Replacements in a minibinder against a winged helix-turn-helix regulator

The target was a winged helix-turn-helix transcriptional regulator from Cytophagales, possibly a single domain of it.

Target sequence: MVGQTATRFSACLLFSANALARATTAIGDAAFSRFGLSYSHAYLLSEVAVMPGATPSYLSQQLYLTPSTVTRLIEKLEQKGLVTRRPDGKNTLVYATEAGQALVPAITDAWQQNWDTFKGLLGDEEALKLTERVFKAADALSGKP

Starting binder sequence: SFGFLFEVFGRQWRQRFEYLEEMLEDGDISEETYRRLLRRLERYYREDRRRLMRMYREWLRSQ

Every structure and every verdict on binding here came from prediction, and none from measurement.

The first design, M55Q, was predicted to bind about as well as the start, which remained the running best. In the binder's second helix, Met55 only grazed the target's Gln112 and Trp115, and the more polar glutamine did the same.

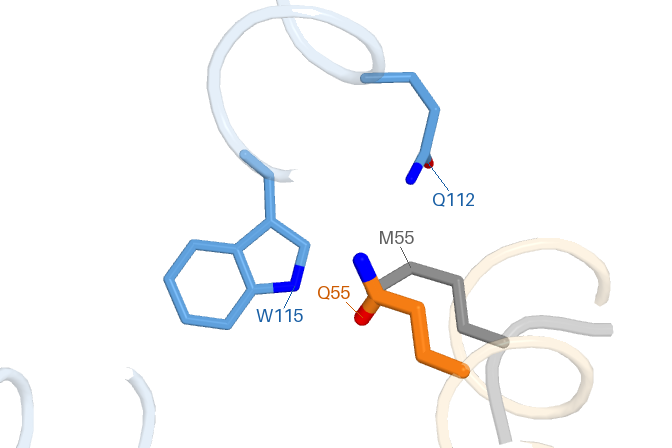
M55Q is shown beside target Gln112 and Trp115, with the old side chain gray, the new one orange and target residues blue. Here and below, any dashes link polar atoms that lie close in one sampled model; the description keeps to bonds found in a majority of the models.

S1D left the prediction essentially unchanged and was not kept. The binder's N-terminal Ser1 hydrogen-bonded to target Glu132 through both backbone and side chain. Aspartate retained the backbone bond but brought a negative charge near the glutamate, which a chain end may be loose enough to tolerate.

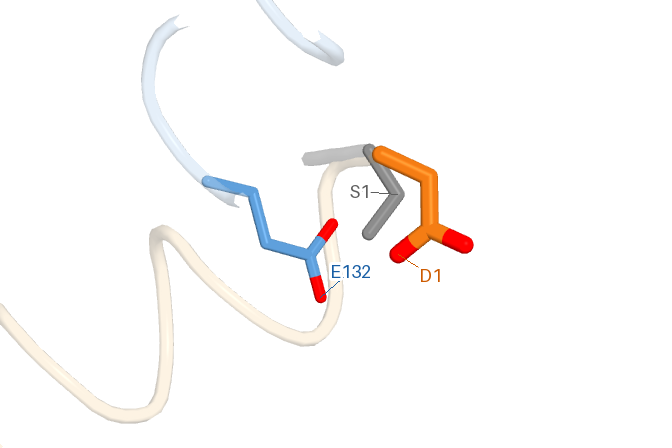
S1D is shown with target Glu132.

L37R was favored by the calculation and became the running best. Leu37, in the binder's second helix, had hardly reached target Pro52. The longer arginine lay against that proline and donated a hydrogen bond to its backbone, a plausible source of the gain. Elsewhere, binder Met23 met target Met51, while binder Tyr44 lost its hydrogen bond to target Gln101.

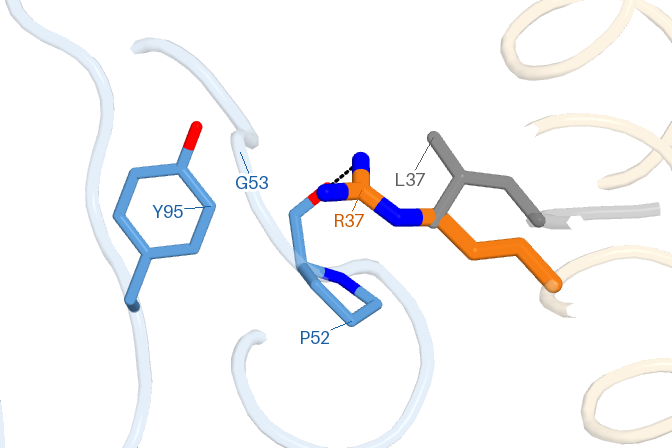
L37R is shown with target Pro52, Gly53 and Tyr95.

Adding L5Q was expected to help, and it too was carried forward. Leucine and glutamine at this first-helix position both rested against target Leu128. Binder Phe4 gained contact with target Lys136, and binder Ser1 lost its backbone bond to target Glu132. These shifts did not clearly explain the improvement.

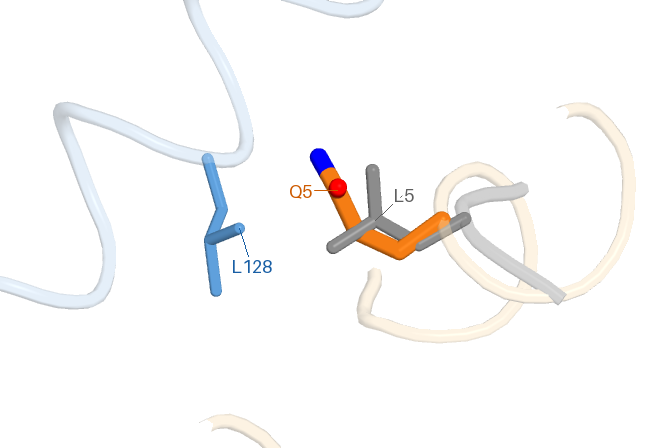
L5Q is shown with target Leu128.

The R16W design was predicted to bind far worse than the running best. Arg16, in the binder's first helix, formed a salt bridge with target Glu47 while lying against Val50 and Met51. With tryptophan the binder could not be placed reliably, so lost charge and added bulk were only possible causes.

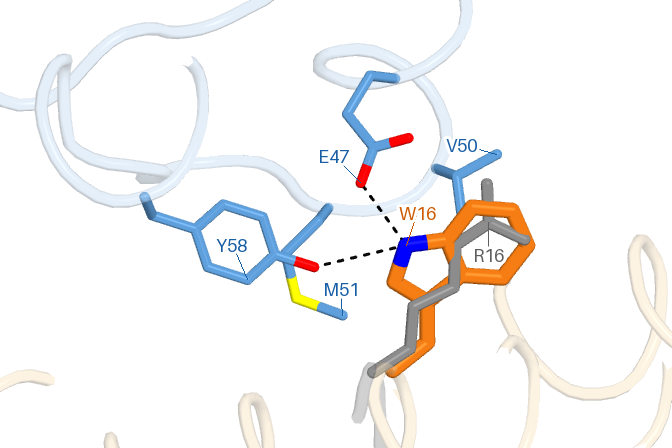
R16W is shown with target Glu47, Val50, Met51 and Tyr58.

F2M made no clear difference to the calculation and was set aside. Phe2, at the start of the binder's first helix, leaned on target Leu128, which methionine only brushed. Binder Ser1 gained hydrogen bonds to target Leu128 and Glu132, while binder Arg51 left target Thr108, so gains and losses may have cancelled.

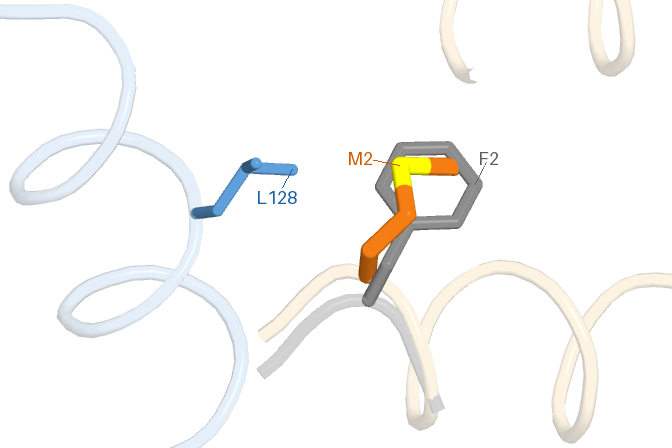
F2M is shown with target Leu128.

Y19F+D28T was predicted to bind better, and the pair joined L37R and L5Q in the running best. In the binder's first helix, Phe19 kept tyrosine's contacts with target Met51, Ala54 and Tyr58 but, lacking the hydroxyl, gave up a hydrogen bond to the backbone of Thr55. In the binder's loop, Asp28 had sat near the like charge of target Asp88, whereas neutral threonine settled against target Leu93.

Binder Met23 also moved from target Met51 to Gly53, and binder Arg40 gained contact with target Pro52 and a hydrogen bond to the Val50 backbone. Relief of charge repulsion and a more hydrophobic ring were both plausible benefits, but neither replacement was tried alone, so neither could take the credit.

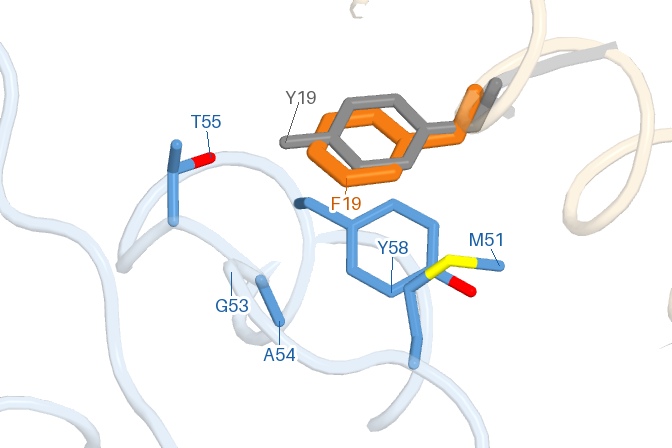
Y19F is shown with target Met51, Gly53, Ala54, Thr55 and Tyr58.

The calculation disfavored Q12N. Gln12, in the binder's first helix, lightly touched target Glu47 and Gln62, and asparagine, one methylene shorter, made no lasting contact. Reach may have mattered, although such faint contacts offered only a weak explanation.

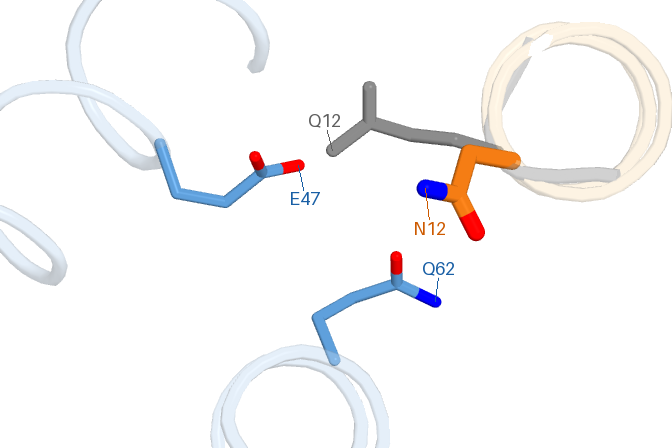
Q12N is shown with target Glu47 and Gln62.

W59V was expected to hurt. Near the end of the binder's second helix, Trp59 lay against target Leu128 and hydrogen-bonded to Glu125. Valine still reached the leucine but had no side-chain donor for the glutamate, which probably contributed to the loss. Binder Arg40 also let go of target Val50 and Pro52, while binder Arg37 settled onto that proline.

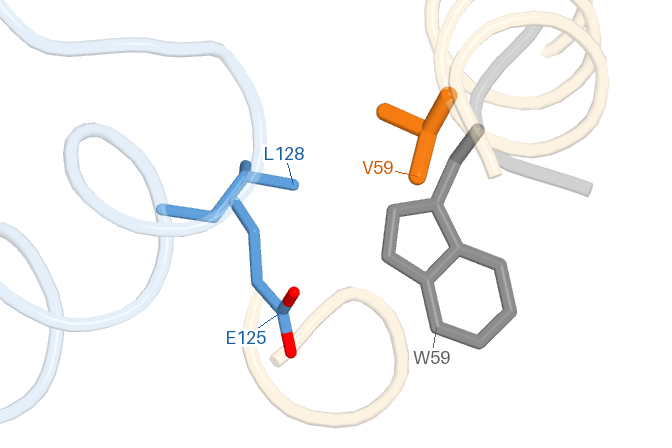
W59V is shown with target Glu125 and Leu128.

R16Y was strongly disfavored. Tyrosine preserved the contacts with target Val50 and Met51 and even hydrogen-bonded to Glu47, but the salt bridge was gone. Among other shifts, the hydrogen bond to target Gln62 passed from binder Gln15 to Gln12, and binder Phe19 lost target Ala54. A neutral donor was apparently a poor substitute for a positive charge.

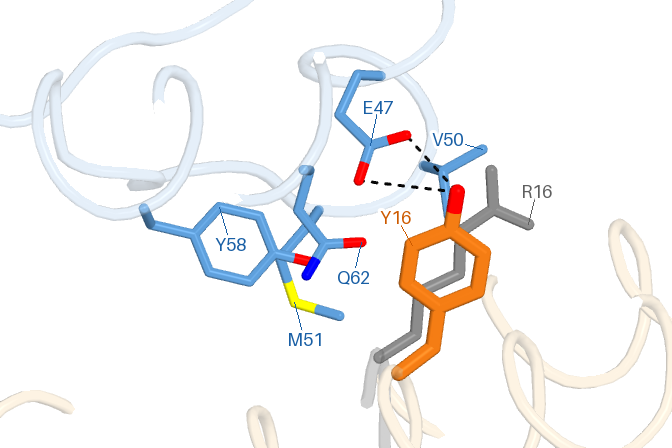
R16Y is shown with target Glu47, Val50, Met51, Tyr58 and Gln62.

With F2Y, predicted binding stayed about level, and the running best kept phenylalanine. Either ring rested on target Leu128, and the added hydroxyl found no partner on the target. Binder Tyr44 lost contact with target Val50 at no evident cost.

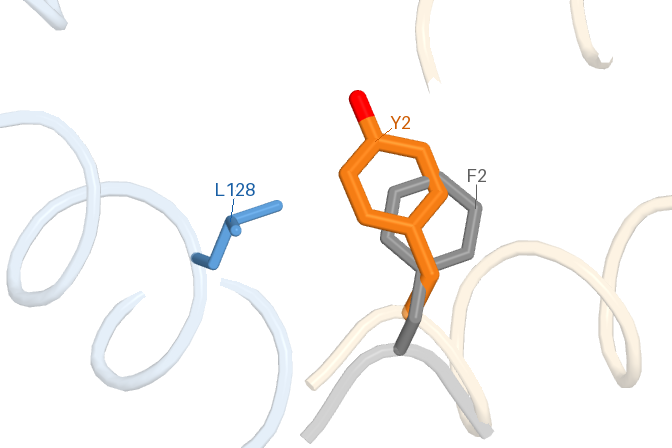
F2Y is shown with target Leu128.

The F19S design was predicted to bind worse. The binder's phenylalanine had spanned target Met51, Ala54 and Tyr58, but the small, polar serine reached only Tyr58. Binder Met23 and Arg40 also slipped off target Gly53 and Pro52, respectively. Since tyrosine had covered the same patch as phenylalanine, a broad ring seemed to be the useful feature.

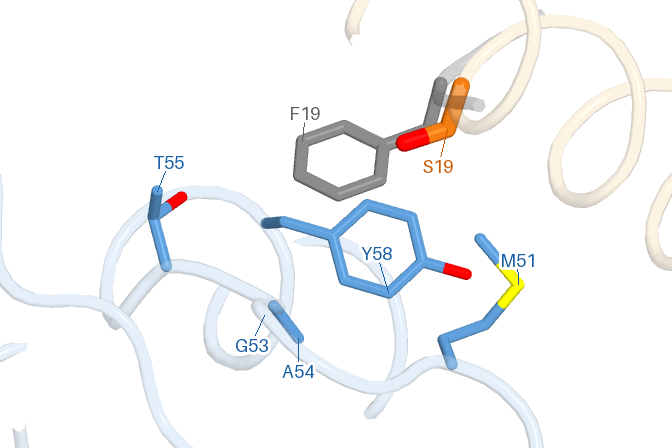
F19S is shown with target Met51, Gly53, Ala54, Thr55 and Tyr58.

R40K came out roughly neutral in the calculation and was not adopted. In the binder's second helix, Arg40 hydrogen-bonded to the backbone of target Ala49 and Val50 and touched Pro52. Lysine held no persistent contact, and binder Tyr44 lost its bond to target Gln101. The contacts did not explain why these losses cost so little.

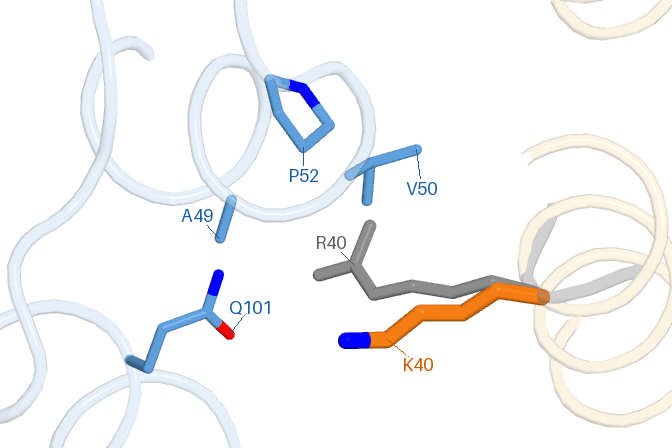
R40K is shown with target Ala49, Val50, Pro52 and Gln101.

F4H was expected to hurt greatly. Phe4, early in the binder's first helix, nestled against Glu132, Phe135 and Lys136 on a target helix. Histidine kept only Lys136 and added a hydrogen bond to target Asp139. In the altered pose, binder Phe2 and Gln5 left target Leu128, and binder Thr28 left target Leu93. New contacts, including binder Val8 on target Phe135, apparently could not make up for the hydrophobic ring.

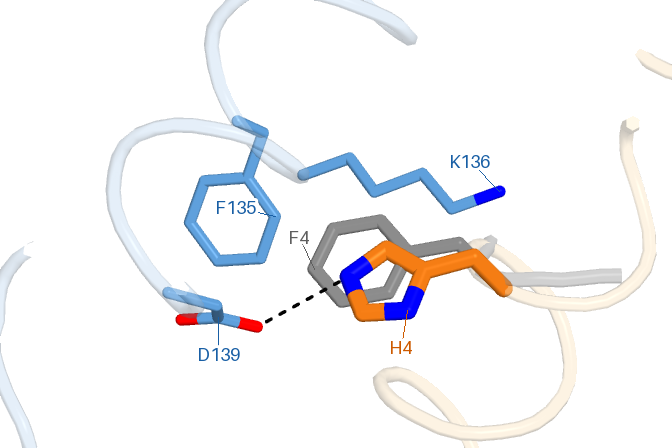
F4H is shown with target Phe135, Lys136 and Asp139, with the old binder laid onto the new pose.

With F4Q, the design was predicted to bind far worse. No dependable arrangement of the complex emerged, so its contacts could not be read. A flexible amide was presumably ill suited to the surface that phenylalanine had covered around target Phe135.

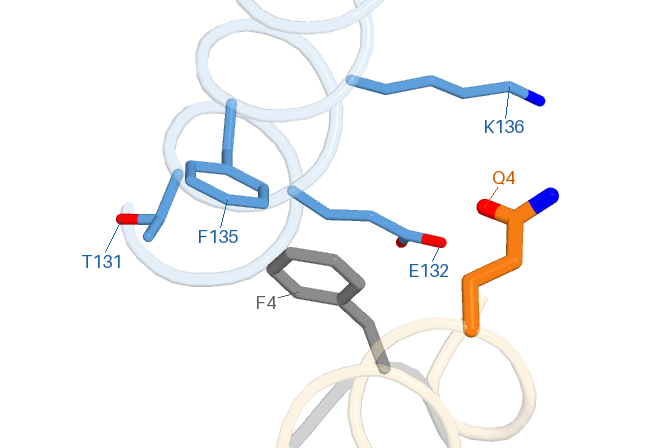
F4Q is shown with target Thr131, Glu132, Phe135 and Lys136.

The calculation heavily disfavored R16H. Histidine touched target Glu47 and Met51 and hydrogen-bonded to the glutamate, but lost Val50 and the salt bridge. Being mostly uncharged at neutral pH, it pointed to the same inference as tryptophan and tyrosine: this site preferred a long, positively charged side chain to a ring.

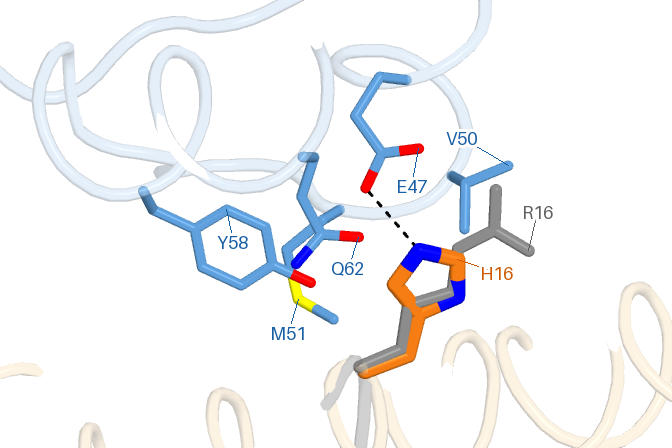
R16H is shown with target Glu47, Val50, Met51, Tyr58 and Gln62.

F4N made predicted binding much worse. Asparagine retained target Glu132 but reached neither Phe135 nor Lys136. Binder Val8 picked up target Phe135, while binder Gln5 and Arg40 lost contacts. As with histidine and glutamine, trading a large nonpolar surface for a smaller polar one was the likely cause.

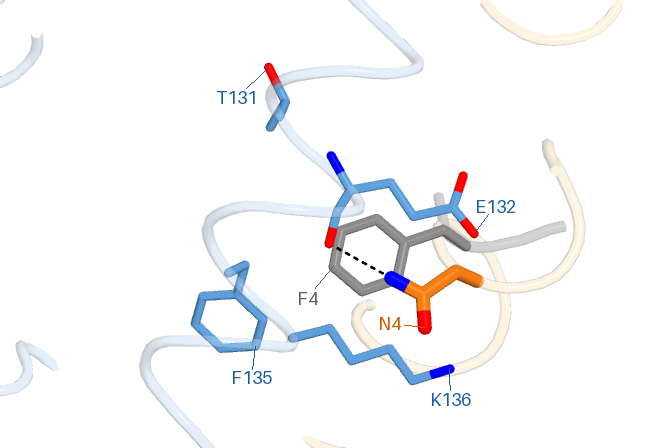
F4N is shown with target Thr131, Glu132, Phe135 and Lys136.

W13K was disfavored as well. Trp13, in the binder's first helix, only skimmed target Val50, and lysine found no stable partner. Binder Arg37 gained packing against target Pro52, but binder Arg40 lost its hold on target Val50 and Pro52, and binder Tyr44 its bond to target Gln101. The tryptophan may therefore have acted indirectly, by supporting the second helix.

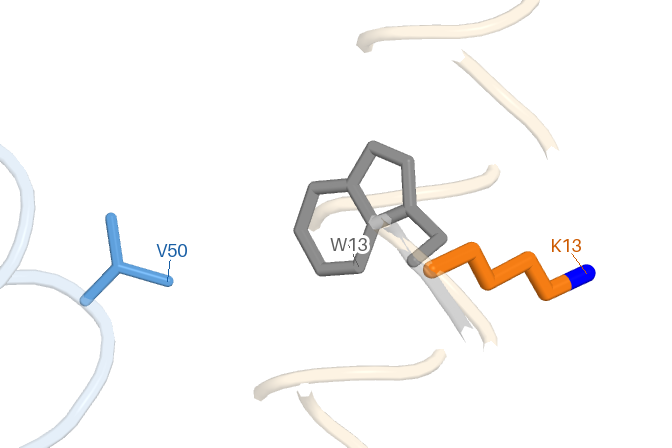
W13K is shown with target Val50.

The best design overall carried L5Q+Y19F+D28T+L37R. It was predicted to bind far better than the start, with a confidently modelled interface.

Final binder sequence: SFGFQFEVFGRQWRQRFEFLEEMLEDGTISEETYRRRLRRLERYYREDRRRLMRMYREWLRSQ

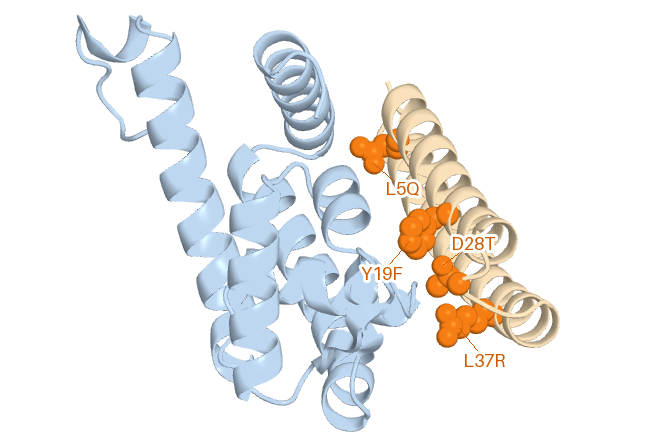
The whole final complex is shown with the target pale blue, the binder pale orange and the side chains that differ from the start as orange spheres.

The predictions favored, above all, keeping two binder residues: Phe4, a hydrophobic ring against target Glu132, Phe135 and Lys136, and Arg16, a long cation paired with target Glu47 beside Val50 and Met51. They also favored an aromatic ring at binder position 19 over target Met51, Ala54 and Tyr58, tryptophan at 59 for target Glu125 and Leu128, and arginine at 37 to reach the backbone of target Pro52. Neutral Thr28 in the binder's loop was favored together with Phe19, and binder Gln5, Gln12 and Trp13 were preferred for less obvious reasons.

Binder positions 1, 2, 40 and 55 tolerated the replacements tried. The changes to avoid, by these calculations, were smaller polar residues at 4 and 19, neutral rings at 16, shorter side chains at 12 and 59, and lysine at 13. At positions 4 and 16, a new hydrogen bond did not compensate for lost hydrophobic packing or a lost salt bridge.